Client: The target is the quinol monooxygenase YgiN from Stackebrandtia: MIIVHAEVRLLPEHRDAGLRLLRELAERTRSGDRGCLEYRYHVDVDDPLRLVCVEVWTDEAALREHLAAPHMNDPRSRFSEYTDGSEQVRVYRAEPVRPEAITG

The starting nanobody, numbered sequentially along its chain, is: EVQLVESGGGLVQPGGSLRLSCVGSGRDIWTYNMGWYRQAPGQEPEFLARISMYGGTSYADSVKGRFTISRDLAKSTVYLQMDYLKPEDTAVYYCNAYSNSTDDEAWGQGTQVTVSS

Consultant: Every structure and binding outcome here is computed, not measured.

Client: Is it true that D28N+I29F would leave predicted binding unaffected?

Consultant: Yes, essentially unaffected. In the binder's CDR1, Asp28 forms a salt bridge with target Arg64, whereas neutral Asn28 only grazes target Glu60. Position 29 makes no lasting contact either way. The bridge appears dispensable, and the starting design remains the incumbent.

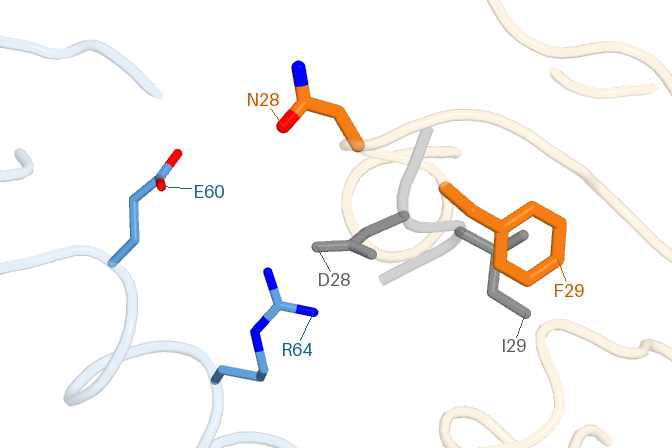
D28N+I29F near target Glu60 and Arg64, with old side chains gray, new ones orange and target residues blue. Here and below, any dashes link polar atoms that lie close in one sampled model; the text follows the consensus of the predictions, so the two can differ.

Client: Does W30F+Y54H+T57V outperform the incumbent in predicted binding?

Consultant: No, they perform alike, so the incumbent stays. Like Trp30, Phe30 lies against the target's helical Leu63, Arg64 and Leu67. In CDR2, His54 keeps Tyr54's hydrogen bond to target Glu55 but touches fewer hydrophobic residues. Val57 loses a side-chain hydrogen bond to target Ser80 while retaining the backbone one.

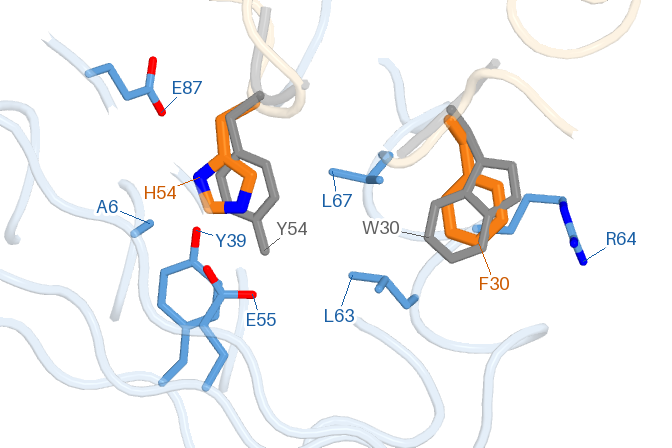
Y54H and W30F among target Ala6, Glu55, Leu63, Arg64 and Leu67.

Client: Is the target expected to be bound less tightly after W30F+S101D?

Consultant: Yes, far less tightly, and no reliable pose emerges. Ser101 in CDR3 normally hydrogen-bonds to the backbone of target Val91. Since the previous mutant tolerates Phe30, suspicion falls on Asp101, whose charge may be costly beside that strand.

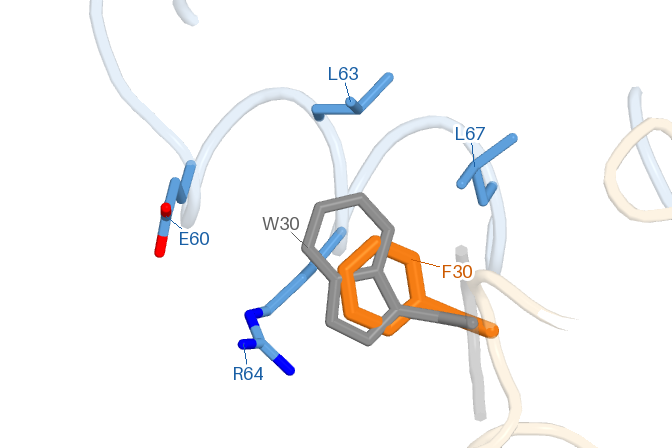
W30F beside target Glu60, Leu63, Arg64 and Leu67.

Client: Does W30F+M53L+S101Q improve modelled binding?

Consultant: No, it makes binding worse. Phe30 loses target Leu63, and branched Leu53 in CDR2 misses target Val91, which the longer Met53 reaches. Gln101 keeps the backbone hydrogen bond and adds contact with target Arg90, but binder Arg50 loses its bond to target Gly85. Thinner hydrophobic packing may be responsible.

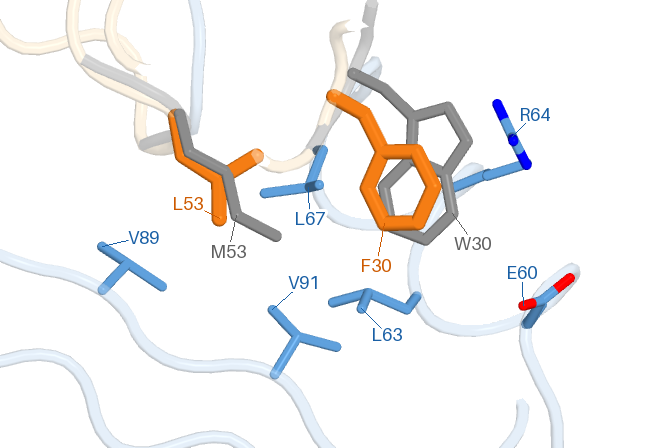
W30F and M53L with target Leu63, Arg64, Leu67, Val89 and Val91.

Client: Predict the direction in which S52N+S101F shifts affinity.

Consultant: Sharply downward, with no dependable pose predicted. Both serines make hydrogen bonds, Ser52 in CDR2 to target Glu87 and Ser101 to the target's Val91 backbone. Larger replacements may not fit, though I cannot say which matters.

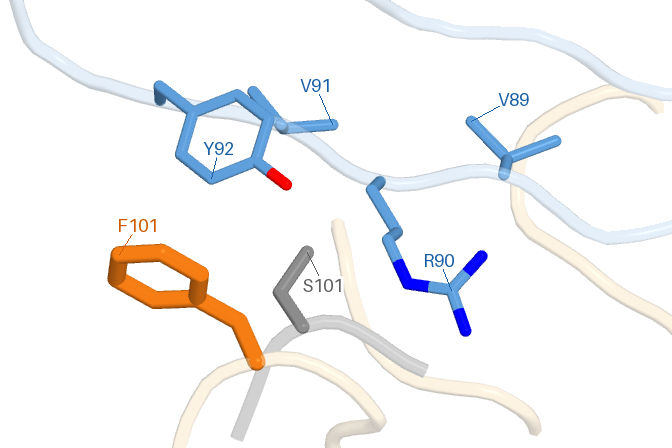
S101F beside target Val89, Arg90, Val91 and Tyr92.

Client: Would N100P leave predicted binding unchanged?

Consultant: No, binding would rise, and this becomes the incumbent. Asn100 in CDR3 touches target Gln88 and hydrogen-bonds to the Val89 backbone. Proline gives up that bond but rests against both residues, and its ring may usefully stiffen the loop. Meanwhile binder Asp28 switches its salt bridge from target Arg64 to Arg93, despite new like-charge pairings: Asp28 near target Glu60, and binder Arg27 near Arg93.

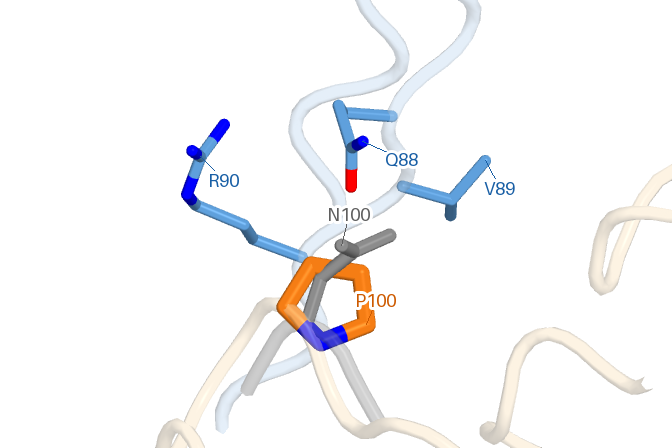
N100P against target Gln88, Val89 and Arg90.

Client: Is D28E+M53P predicted to outperform that incumbent?

Consultant: No, it underperforms. Glu28 preserves the bridge to target Arg93. However, Met53 spans target Leu63, Leu67, Val89 and Val91, while short Pro53 reaches only Val89. That loss is the likelier cause, and it fits the earlier mutant containing Leu53.

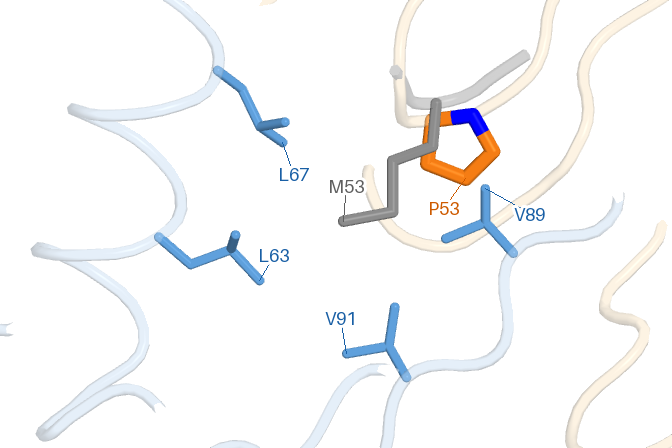
M53P facing target Leu63, Leu67, Val89 and Val91.

Client: Will modelled binding be looser after N33H+Y98L?

Consultant: Yes, much looser, without a trustworthy pose. Asn33 in CDR1 only brushes target Glu87 and Gln88, and Tyr98 in CDR3 only Gln88. Such faint contacts don't explain the result; perhaps these residues support the binder's loops.

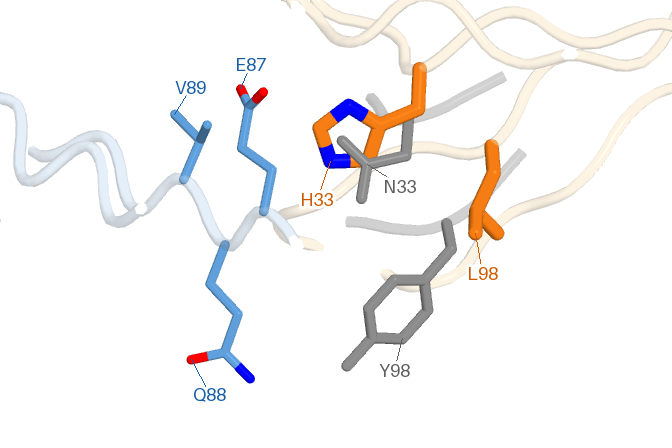
N33H+Y98L near target Glu87, Gln88 and Val89.

Client: Does N33P+P100L+S101D improve predicted binding?

Consultant: No, it makes binding far worse, and no convincing complex forms. It replaces Pro100 against target Gln88 and Val89, swaps the hydrogen-bonding Ser101 for an acid, and puts a backbone-restricting proline at 33. Any of these could contribute.

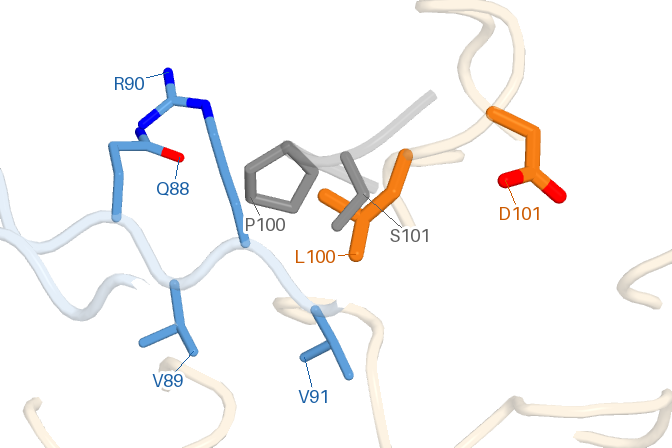
P100L and S101D, laid onto the earlier design's pose, beside target Gln88, Val89, Arg90 and Val91.

Client: Which way is R27V+D28E+Y54H predicted to shift affinity?

Consultant: Steeply downward. Val27 has no lasting contact, and Glu28 pairs with target Arg64 instead of Arg93. His54 still bonds to target Glu55 but packs much less than tyrosine. Binder Trp30 also loses the packing and hydrogen bond it has with target Glu60 in the incumbent. His54 and Glu28 each appear in less damaging mutants, which tentatively points to Val27.

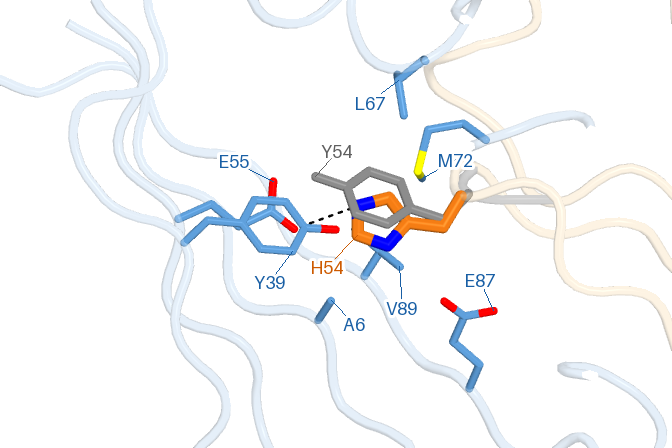
Y54H among target Ala6, Tyr39, Glu55, Leu67, Met72 and Val89.

Client: Is it true that Y54K+S101A would leave modelled binding unaffected?

Consultant: No, binding would rise, so both mutations carry forward. Lys54 turns tyrosine's hydrogen bond with target Glu55 into a salt bridge and adds a hydrogen bond to target Tyr39. Its carbon chain keeps target Ala6, Met72 and Val89, though not Leu63 or Leu67. Ala101 trades serine's hydrogen bond for contact with target Arg90 and Tyr92. Lysine seems well suited to a greasy pocket containing an acid, but the two mutations' shares are unresolved.

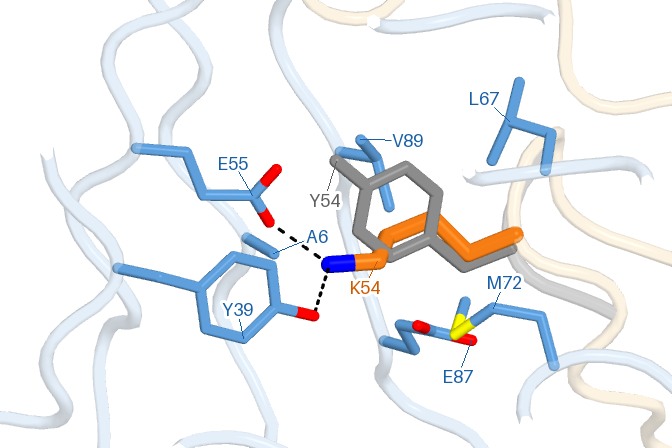
Y54K among target Ala6, Tyr39, Glu55, Met72 and Val89.

Client: Does W30F alone outperform the incumbent in the predictions?

Consultant: No, it underperforms badly. Phe30 keeps target Leu63, Arg64 and Leu67 but loses Glu60, lacking the indole NH with which tryptophan can donate a hydrogen bond. Binder Asp28 also slips from target Arg93 to Arg64. The starting design lacks that Glu60 bond, which may be why phenylalanine is tolerated in one mutant made from it.

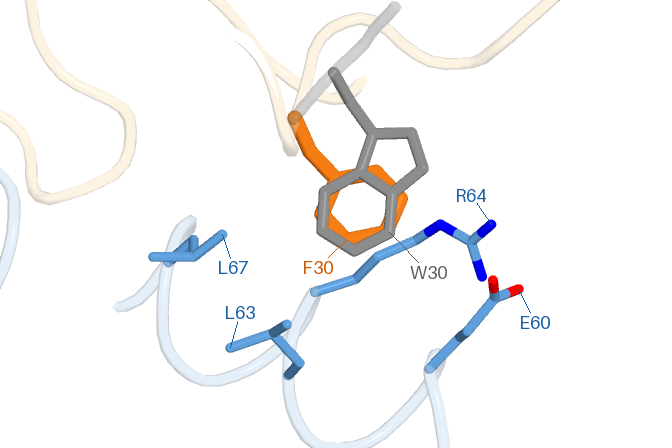
W30F against target Glu60, Leu63, Arg64 and Leu67.

Client: Is the target predicted to be held less tightly after W30F+K54Y?

Consultant: Yes, far less tightly. Tyr54 regains target Leu67 but gives up the Tyr39 bond and reduces the Glu55 salt bridge to a hydrogen bond. Phe30 now touches target Glu60, still without bonding to it. Because W30F alone is already so damaging, this says little about lysine versus tyrosine.

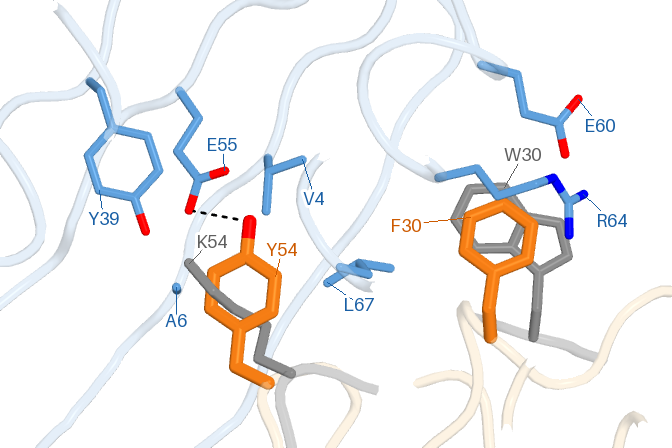
K54Y and W30F with target Tyr39, Glu55, Glu60, Arg64 and Leu67.

Client: Does G56N improve computed binding?

Consultant: No, it's roughly neutral, and the incumbent stays. Gly56 in CDR2 only skims the target, whereas Asn56 sits against target Phe79 and Glu87 and hydrogen-bonds to the latter. Neighboring binder Thr57 loses a hydrogen bond to target Ser80, possibly cancelling the gain.

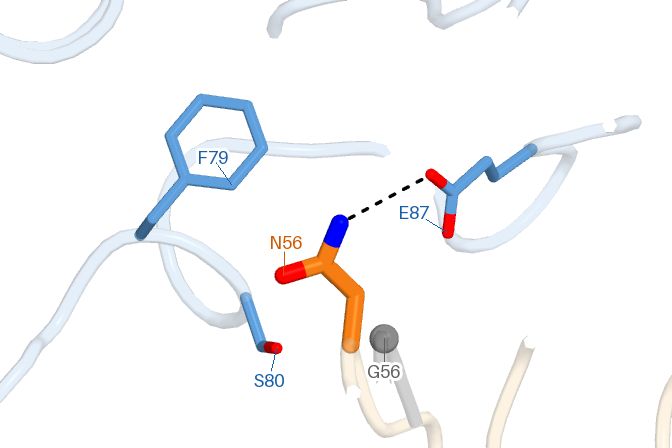
G56N beside target Phe79, Ser80 and Glu87.

Client: Predict how W30D shifts affinity.

Consultant: Downward; affinity likely drops a long way, and no credible pose remains. Aspartate is too small and polar to replace tryptophan over target Leu63 and Leu67, and would probably repel Glu60, the acid that Trp30 bonds to.

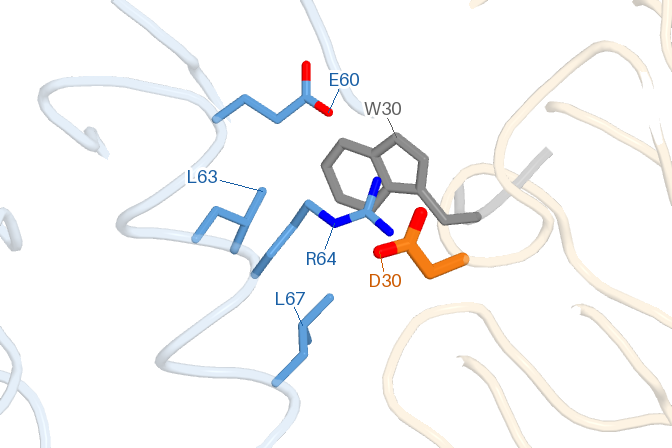
W30D, laid onto the earlier design's pose, facing target Glu60, Leu63, Arg64 and Leu67.

Client: Would S52T+G56N+S58L leave predicted binding unaffected?

Consultant: No, binding would rise, making this the incumbent. Thr52 keeps serine's hydrogen bond to target Glu87 and adds packing there. Leu58, also in CDR2, settles against target Gly85, which Ser58 hardly reaches. Asn56 makes the same trade as before. Since G56N alone is neutral, the gain presumably needs the extra nonpolar surface at 52, 58 or both.

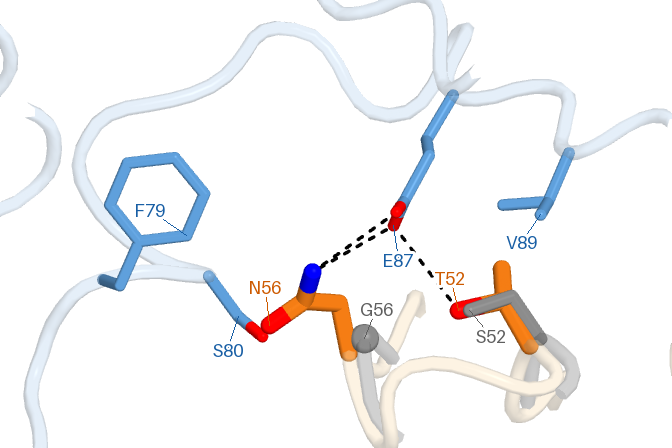
G56N and S52T with target Phe79, Ser80, Glu87 and Val89.

Client: Is R27I expected to outperform that incumbent?

Consultant: No, it underperforms by a wide margin. Ile27 removes the like-charge pairing with target Arg93 but makes no lasting contact. Binder Asp28 moves from Arg93 to target Arg64, and Trp30 loses its hydrogen bond to target Glu60. The Val27 mutant shows the same shifts, suggesting that Arg27 helps position CDR1.

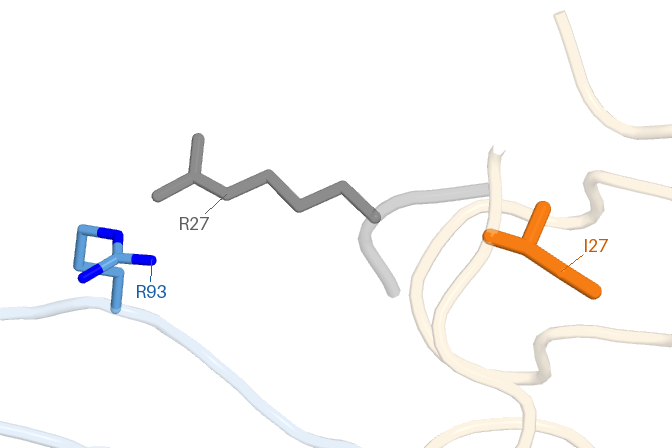
R27I near target Arg93.

Client: Which design is best overall?

Consultant: The one carrying S52T+Y54K+G56N+S58L+N100P+S101A, predicted to bind far better than the start, with a confidently modelled interface: EVQLVESGGGLVQPGGSLRLSCVGSGRDIWTYNMGWYRQAPGQEPEFLARITMKGNTLYADSVKGRFTISRDLAKSTVYLQMDYLKPEDTAVYYCNAYSPATDDEAWGQGTQVTVSS

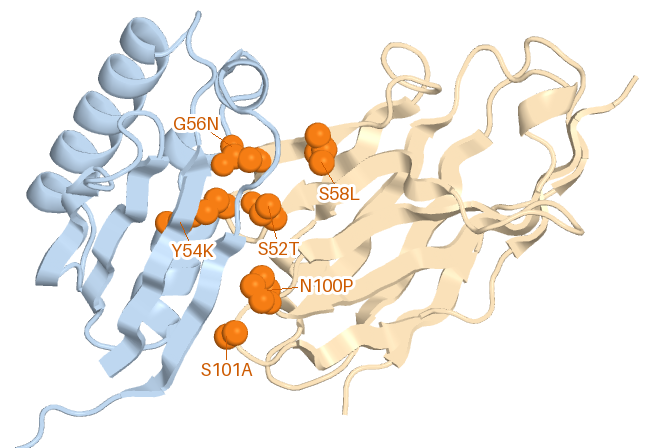
The final complex, with the target pale blue, the binder pale orange and side chains that differ from the start as orange spheres.

Client: What does this target want from a binder?

Consultant: The predictions favor tryptophan at binder position 30, covering target Leu63, Arg64 and Leu67 while hydrogen-bonding to Glu60. They favor keeping Arg27, with Asp28 paired to target Arg93, although the contacts alone make Arg27 look like a liability.

In CDR2, they favor a long, flexible hydrophobic residue at 53, as methionine provides against target Leu67 and Val91, and a long cation at 54 reaching target Glu55 and Tyr39. A small hydroxyl side chain at 52 suits target Glu87, and leucine at 58 fits beside target Gly85. In CDR3, they favor proline at 100 and a small, uncharged residue at 101 along the target strand from Gln88 to Tyr92. The preferences at 52, 53, 54, 58 and 101 rest on combined mutations, so they are less certain.

The predictions disfavor phenylalanine or aspartate at 30 in the improved interface, and branched hydrophobic residues at 27. More tentatively, they argue against shortening Met53, placing acidic or bulky residues at 101, or replacing Asn33 and Tyr98 just because they touch so little.